Redesigning a minibinder for a Streptomyces carrier domain

The target is a carrier domain-containing protein from Streptomyces.

Target sequence: MTENTAVDTAAGTAAPHSIEAIVATLEDAIAVDRPRRDLRLTDSISQDIRLDSLALLEVLTRVEEEFGIELIDTPETYTAGTVGDLAAVIQSKVAATGADTGQAV

Starting minibinder: PNLFEAIRSMSREEKIEILRYAKERLREARRSGRRPRITFREAFIEVLSEMAGGEASEEVRENEEEFLDVIFENLRSA

The two are predicted to dock like this:
Amino acid sequence: MTENTAVDTAAGTAAPHSIEAIVATLEDAIAVDRPRRDLRLTDSISQDIRLDSLALLEVLTRVEEEFGIELIDTPETYTAGTVGDLAAVIQSKVAATGADTGQAV
Amino acid sequence: PNLFEAIRSMSREEKIEILRYAKERLREARRSGRRPRITFREAFIEVLSEMAGGEASEEVRENEEEFLDVIFENLRSA
């Protein structure tokens, strides 16, 4: 059993909040209440993934718990139109807090 | 109707505060173990109902998606 679930720690210390790791977290958060689907950075949250307001908020709460960050309070969260835009917001918040994935050793 | 118009007229920051309060209510309810299965929807309805003095809870429940849509229109337009 390879439980290297510190997913991005294979890159050493600086990559646990890579865009790839964040997208994987988004995929998992969406799959809680919906059929699992792969996400592409260019996917539109509203049009391609079809996260309405409530579904988006539920996903955001799960991402906040995973990374120990605040997204719902952050206005720029809501201007994110694509998965890539949202992942960048998440990455920025994770980097700003330094609280979560960088410490998972 | 009055709650709907009141929310539509709120600033972007005020709308985000509603969502923040709902999130905090959700977190507190789960932390306390009192309502471990509370959803964001239920927390949102509670916050809006409190803002409206409690009597609008039926209106909020019947129209929660519309209230969320109005909130999100302002949020997305930055």
């Amino acid at each position: 059993m390879t439980e290297n679930t510190a997913v991005d720690t294979a890159a050493g210390t600086a990559a646990p909040h890579s865009i790839e790791a964040i997208v994987a977290t988004l995929e998992d958060a969406i799959a809680v209440d919906r059929p699992r689907r792969d996400l592409r950075l260019t996917d539109s949250i509203s049009q391609d993934i079809r996260l309405d307001s409530l579904a988006l908020l539920e996903v955001l709460t799960r991402v906040e718990e995973e990374f120990g960050i605040e997204l719902i309070d952050t206005p720029e969260t809501y201007t994110a139109g694509t998965v890539g835009d949202l992942a960048a917001v998440i990455q920025s918040k994770v980097a700003a807090t330094g609280a979560d994935t960088g410490q998972a050793v | 109707p009055n709650l709907f118009e009141a929310i539509r007229s709120m600033s972007r920051e005020e709308k985000i505060e509603i969502l923040r309060y709902a999130k905090e209510r959700l977190r507190e309810a789960r932390r306390s173990g009192r309502r471990p299965r509370i959803t964001f929807r239920e927390a949102f309805i509670e916050v809006l109902s409190e803002m409206a003095g409690g009597e609008a809870s039926e209106e909020v429940r019947e129209n929660e998606e519309e209230f969320l849509d109005v909130i999100f229109e302002n949020l997305r337009s930055a």

Every structure and every gain or loss in binding described here is a computer prediction, and none is measured.

What are the binder changes L19->S, R20->Q, L68->I and A78->V likely to do to binding? Likely diminish it sharply, so the starting design remains the incumbent. Originally, L19 rests against the target's L57 and Y78, R20 against its D73 and L68 against its L54, while A78 only grazes its T79. The variant cannot be placed reliably on the target. Putting a small, polar serine into a hydrophobic contact is a plausible cause, though the changes can't be judged separately.

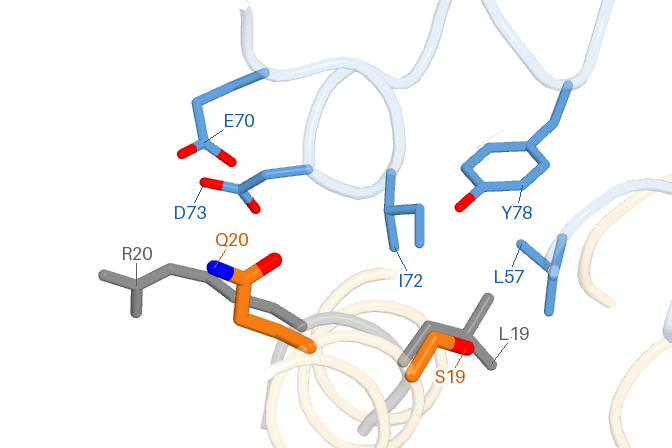
L19->S and R20->Q near the target's L57, D73 and Y78, with old side chains in gray, new ones in orange and target residues in blue. Here and below, any dashes link polar atoms that lie close in one sampled model; the text counts only contacts that most of the models share.

Do K23->R, F40->Y, E65->Q and L75->I reduce the binder's affinity? No, they are predicted to raise it, and this variant becomes the incumbent. R23 keeps the lysine's salt bridges to the target's E64 and D73, though the binder's bridges to target E70 go. Y40 still touches target L57 and adds target E58, hydrogen bonding to it through the backbone. Q65 removes a negative charge beside the target's D52, and I75 stays against its Y78. Wider contact and less repulsion may both contribute.

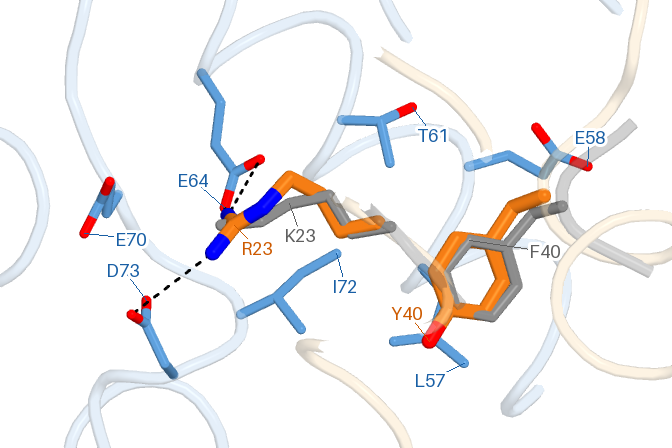
K23->R and F40->Y with the target's L57, E58, E64 and D73.

Would R12->A, R20->A, R27->V and Y40->F hurt how this binder sticks? Yes, they're predicted to hurt. Removing the arginines costs a hydrogen bond to the backbone of target P75 and salt bridges to target D73 and E64. F40 reaches the target's T61 and I72 but lacks the backbone hydrogen bond to its E58. Some of these polar losses may matter much more than others.

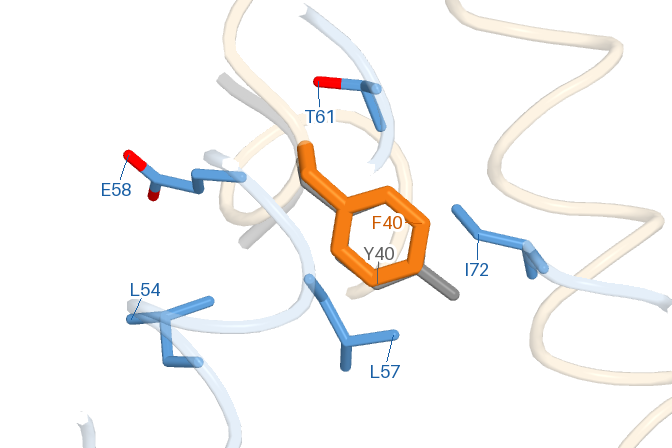
Y40->F among the target's L57, E58, T61 and I72.

Is the combination of R23->M, R27->F, L68->F and I75->F an upgrade? No, it's a large predicted downgrade, with no dependable bound structure. In the incumbent, R23 pairs with the target's E64 and D73, and R27 also pairs with that E64. Neither replacement can form a salt bridge. The phenylalanines at 68 and 75 may also crowd the target's L54 and Y78.

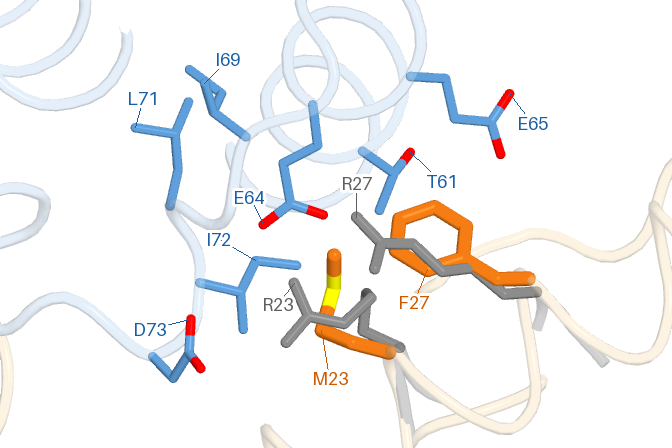
R23->M and R27->F, laid onto the incumbent's pose, near the target's E64, I72 and D73.

How does the variant with R12->Q, R23->T, L26->A and Y40->L stack up against the incumbent? Behind it on predicted binding. T23 touches the target's L57, T61 and I72 but gives up the salt bridges. Q12 loses the hydrogen bond to target P75, A26 falls away from target T61, and L40 gains target L54 while losing the hydrogen bond to target E58. New links, from binder R27 to target E65 and binder D69 to target S53, apparently don't compensate.

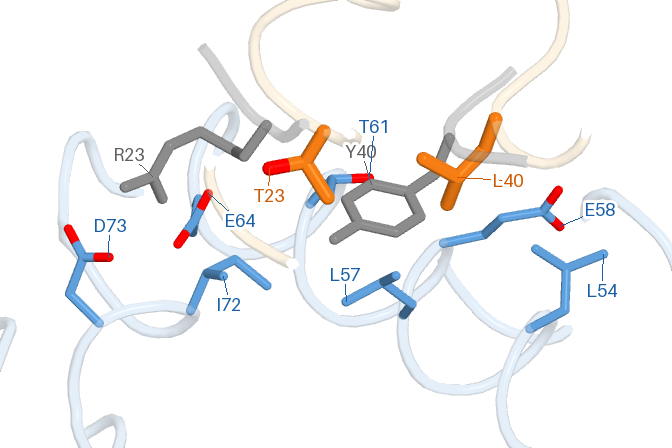
R23->T and Y40->L beside the target's L57, E58, T61 and E64.

What are R20->N, R23->A, L68->H and I75->W likely to do to binding? Likely diminish it a great deal. H68 gains a hydrogen bond to the target's S53, and W75 still meets its Y78. But positions 20 and 23 lose their salt bridges, and the binder's R12 and I16 lose hold of target P75. Although binder R27 picks up target D73, stripping positive charge from this acidic patch probably carries a cost.

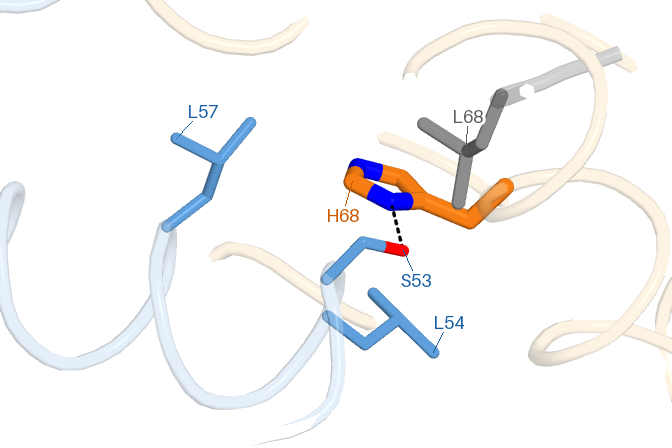
L68->H next to the target's S53, L54 and L57.

Do N2->P, R20->K and R27->V reduce affinity? No, predicted affinity rises, making this the new incumbent. The contacts don't explain the gain. Position 2 sits away from the target, K20 touches target D73 without the old salt bridge, and V27 abandons the bridge to target E64. The result does suggest that those bridges are dispensable while the binder's R23 still serves both acids.

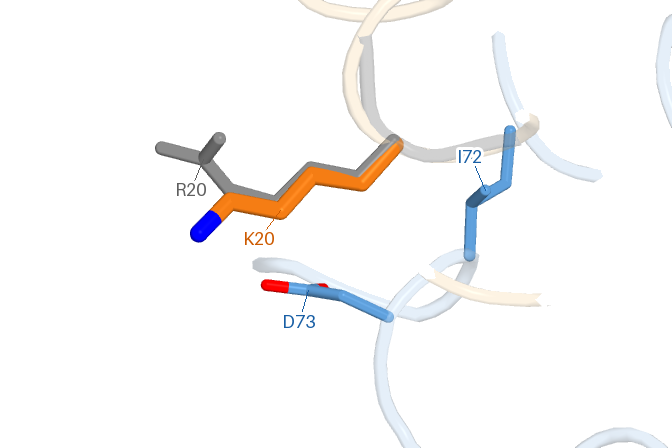
R20->K beside the target's I72 and D73.

Would R12->K, Y40->L, E64->D and L68->I hurt binding? Yes, they're predicted to hurt badly. In the incumbent, Y40 spans the target's L57, E58, T61 and I72, whereas leucine reaches only L57 and E58. The backbone hydrogen bonds from binder positions 40 and 41 to that E58 disappear, as does position 12's bond to target P75. Binder D64 no longer brushes target L54, though I68 still touches it. A broad ring seems better suited to position 40.

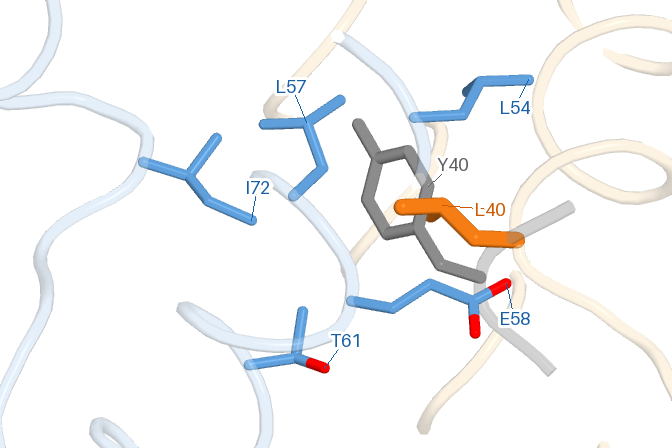
Y40->L against the target's L57, E58, T61 and I72.

Is the set G54->E, E64->A and L68->A an upgrade? No, more of a predicted sidegrade, so the incumbent stays. Binder position 54 is off the interface, and position 64 skims the target's L54 before and after. A68 still touches that leucine, and the binder's Y40 and F44 now join it, perhaps because alanine leaves room. Binder Q65 also meets target D52, while binder R41 loses its backbone hydrogen bond to target E58.

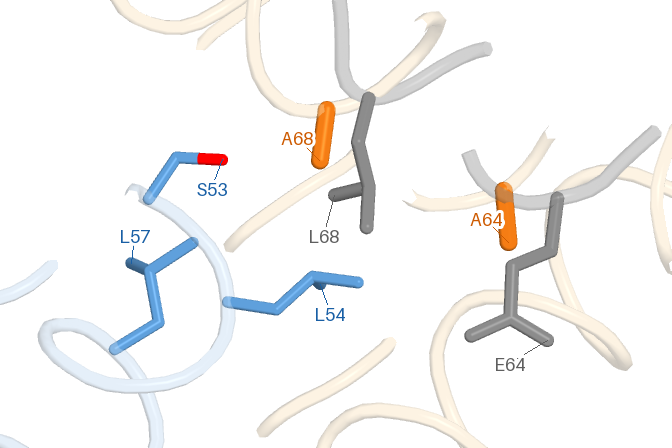
L68->A and E64->A near the target's S53, L54 and L57.

How does the variant with R41->K, E66->S and L68->A compare with the incumbent? It falls behind in the prediction. The binder's Y40 and F44 again close around target L54. K41 touches that leucine too but lacks the backbone hydrogen bond to target E58, and position 66 makes no lasting contact either way. Farther off, binder I16 slips from the target's P75 and Y78, a loss of hydrophobic contact that may explain the decline.

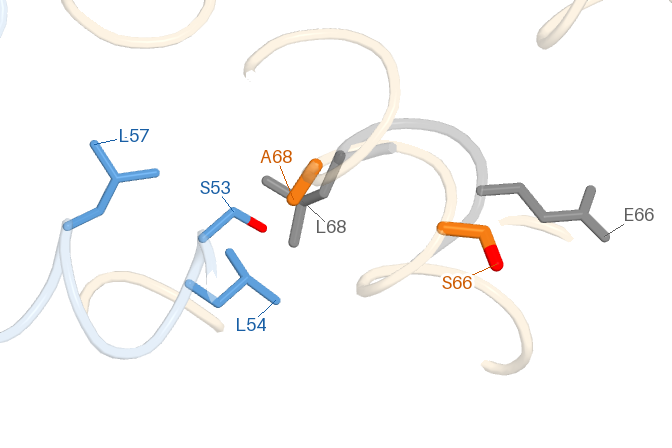
L68->A and E66->S, with the target's S53, L54 and L57.

What are R12->M, E24->D, Y40->F and R41->E likely to do to binding? Likely diminish it. M12 loses the hydrogen bond to target P75, and position 24 stays clear of the target. F40 keeps its backbone bond to target E58, so that bond doesn't require tyrosine's hydroxyl, but it loses target I72. E41 still touches target L54 but drops its own bond to the target's E58, and a negative charge may be unwelcome so near that acid.

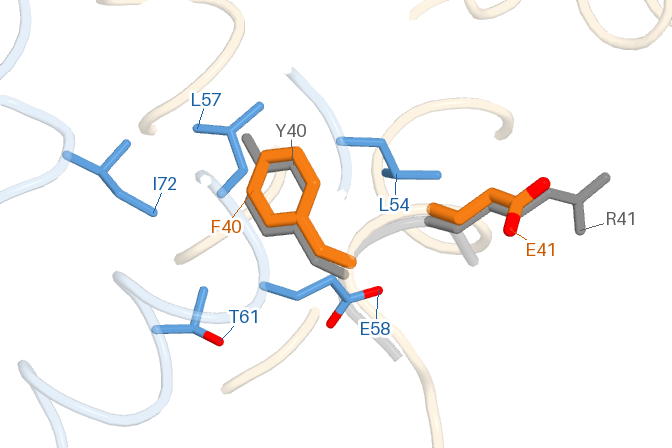
Y40->F and R41->E near the target's L54, L57 and E58.

Do L19->M, R23->N, Y40->V and R41->F reduce affinity? Yes, the predicted drop is steep, and no trustworthy complex emerges. The replaced residues cover much of the interface: L19 meets the target's L57 and Y78, R23 its acidic patch, and Y40 and R41 the helix carrying its L54 and E58. Losing both the charge at 23 and the ring at 40 could be enough to unseat the binder.

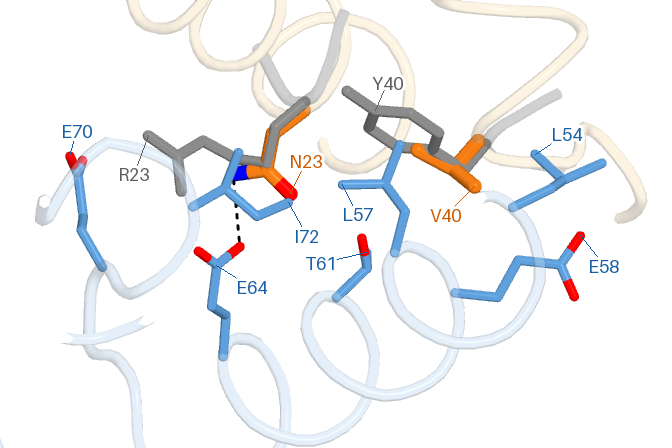
R23->N and Y40->V, with the target's L57, E58, T61 and E64.

Would R12->A, K15->L, E64->A and L68->A hurt binding? No, they should actually help, and this variant takes over as incumbent. With A68, the binder's Y40 and F44 again gather around target L54, and binder R30 gains a salt bridge to target E58. The design tolerates losing the hydrogen bonds from positions 12 and 41, along with Y40's contact with target I72. The alanines at 64 and 68 appeared in an earlier, level step, so A12 or L15 may contribute, although neither has a lasting target contact.

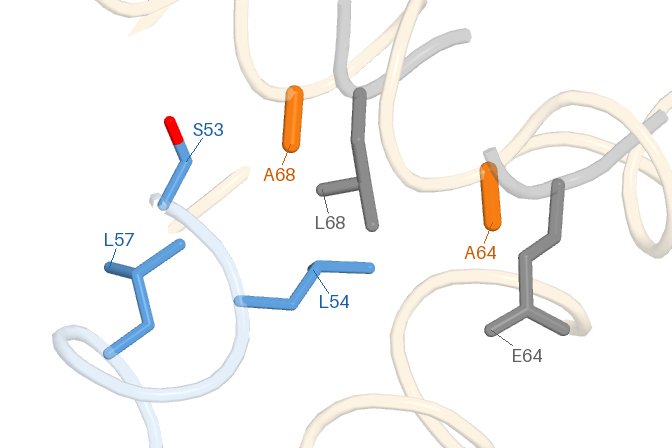
L68->A and E64->A beside the target's S53, L54 and L57.

Is the trio I7->L, G54->E and S57->A an upgrade? No, it's predicted to be a sidegrade, and it isn't kept. None of these binder positions holds on to the target before or after, which fits the unchanged result.

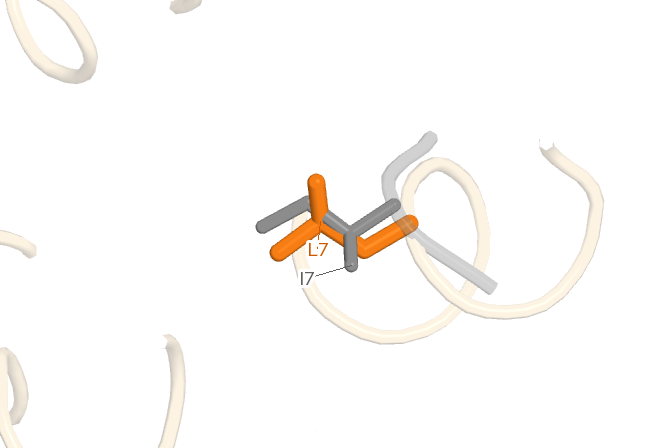
I7->L, with no target residue close enough to draw.

How does the variant with I16->E, K20->R and Y40->H stack up? Far behind the incumbent on predicted binding. I16 nestles among the target's D73, P75 and Y78, but glutamate only brushes them and brings negative charge toward the aspartate. R20 keeps the lysine's contact with that D73. H40 hydrogen bonds to target T61, yet loses target L54 and the backbone bond to target E58. Making two largely hydrophobic sites more polar is the likely problem.

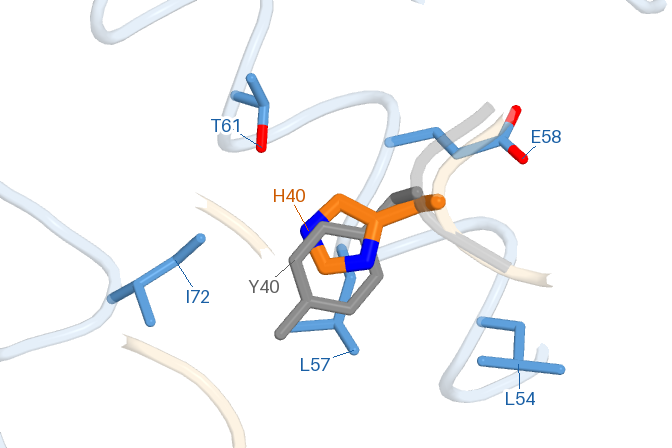
Y40->H among the target's L54, L57, E58 and T61.

What are E5->R, R41->K and Q65->E likely to do to binding? Likely nothing, so the incumbent stands. Position 5 is away from the target, and K41 leans on target L54 as arginine does. E65 touches that leucine too, while restoring the like charge beside target D52. The level result suggests this repulsion is a small matter here.

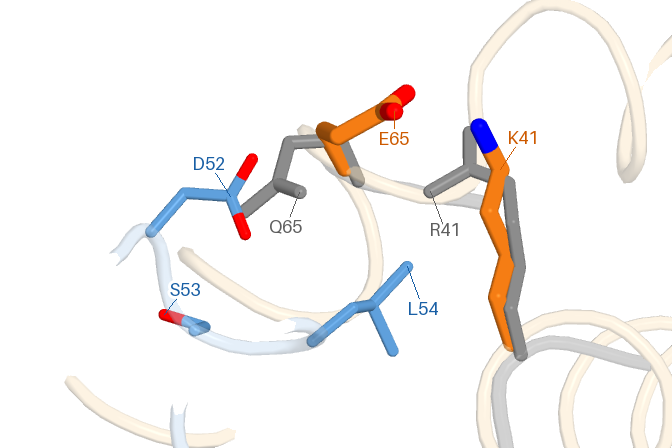
Q65->E and R41->K near the target's D52, S53 and L54.

Do I16->E, K20->L, F44->Y and F72->I reduce affinity? Yes, by a wide margin in the prediction. E16 keeps only target D73, losing P75 and Y78. The binder's F72 spans the target's S53, L56, L57 and Y78, and isoleucine no longer reaches L56. Binder L19 also trades target Y78 for target I72. L20 and Y44 retain their predecessors' contacts, so the damage probably lies in the hydrophobic cluster around the target's Y78.

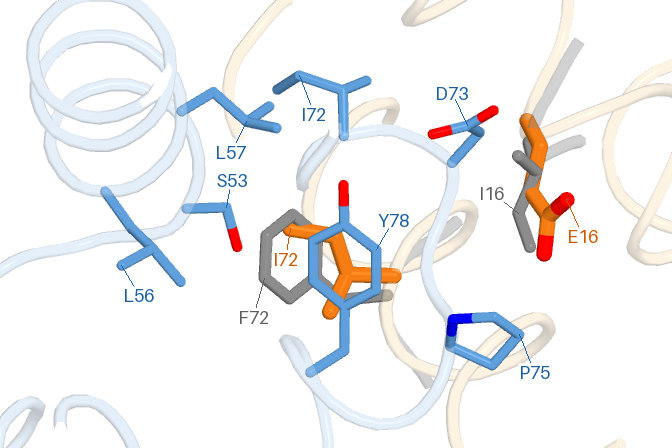
F72->I and I16->E with the target's L56, L57, D73, P75 and Y78.

Would E5->R, Y21->R and S77->A hurt binding? No, they likely have no real effect, and they aren't carried forward. All lie outside the contact surface. A hydrogen bond appears between binder Q65 and target S53, without a clear benefit.

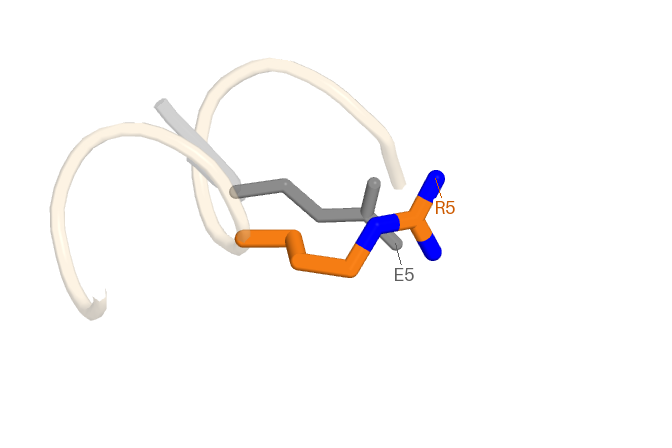
E5->R, with no target residue near enough to show.

Is the set F4->A, R41->K and E58->R an upgrade? No, another predicted sidegrade. Binder positions 4 and 58 don't engage the target, and K41 preserves the contact with target L54. Hydrogen bonds from the binder's Q65 and the backbone of its D69 to target S53 leave the outcome level.

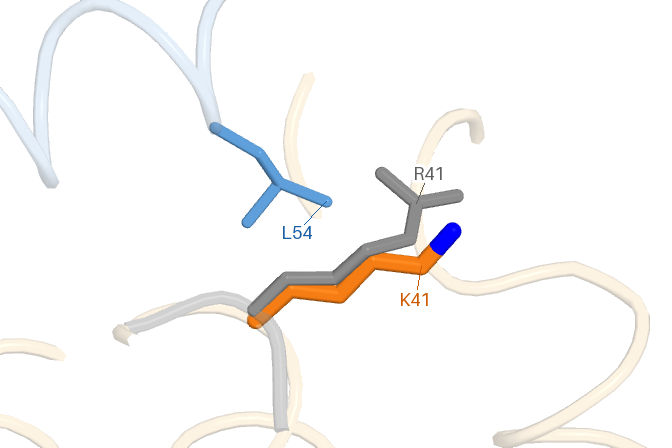
R41->K beside the target's L54.

The best design overall is the incumbent from the R12->A, K15->L, E64->A and L68->A step. It also carries K23->R, F40->Y, E65->Q, L75->I, N2->P, R20->K and R27->V. Its interface is modelled with confidence, and it is predicted to bind far better than the start.

Final minibinder: PPLFEAIRSMSAEELIEILKYARERLVEARRSGRRPRITYREAFIEVLSEMAGGEASEEVRENAQEFADVIFENIRSA

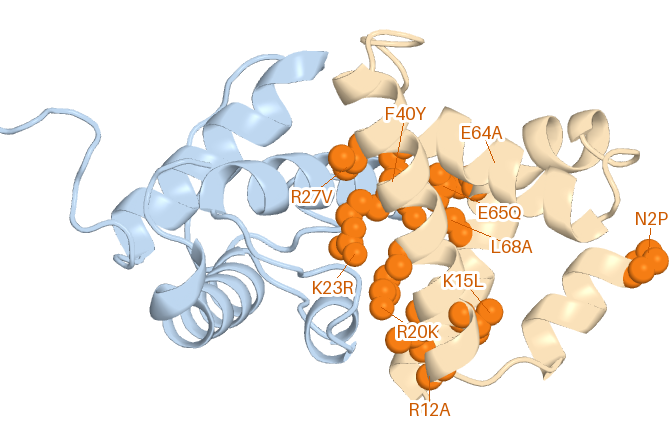
The whole final complex, with the target in pale blue, the binder in pale orange and side chains that differ from the start as orange spheres.

So what does this target want? The predictions favor hydrophobic cover for its L54, L57 and Y78. The binder's I16, L19, F72 and I75 surround that tyrosine, with R76 hydrogen bonding to its backbone. At binder position 40 they favor tyrosine, whose ring spans the target's L54, L57, E58 and T61. Arginine or lysine suits position 41, and a small alanine at 68 appears to let F44 and Y40 approach the target's L54.

They also favor well-placed positive charge, above all binder R23 against the target's E64, with K20 beside its D73 and R30 paired with its E58. The arginines at 12 and 27 can go.

The changes to avoid are glutamate at 16, replacements for L19, an uncharged residue at 23, a smaller side chain at 40, and isoleucine or a ring at 68. Every variant carrying one of these is predicted to bind worse, though each came with other changes, so the patterns are firmer than the verdict on any single residue.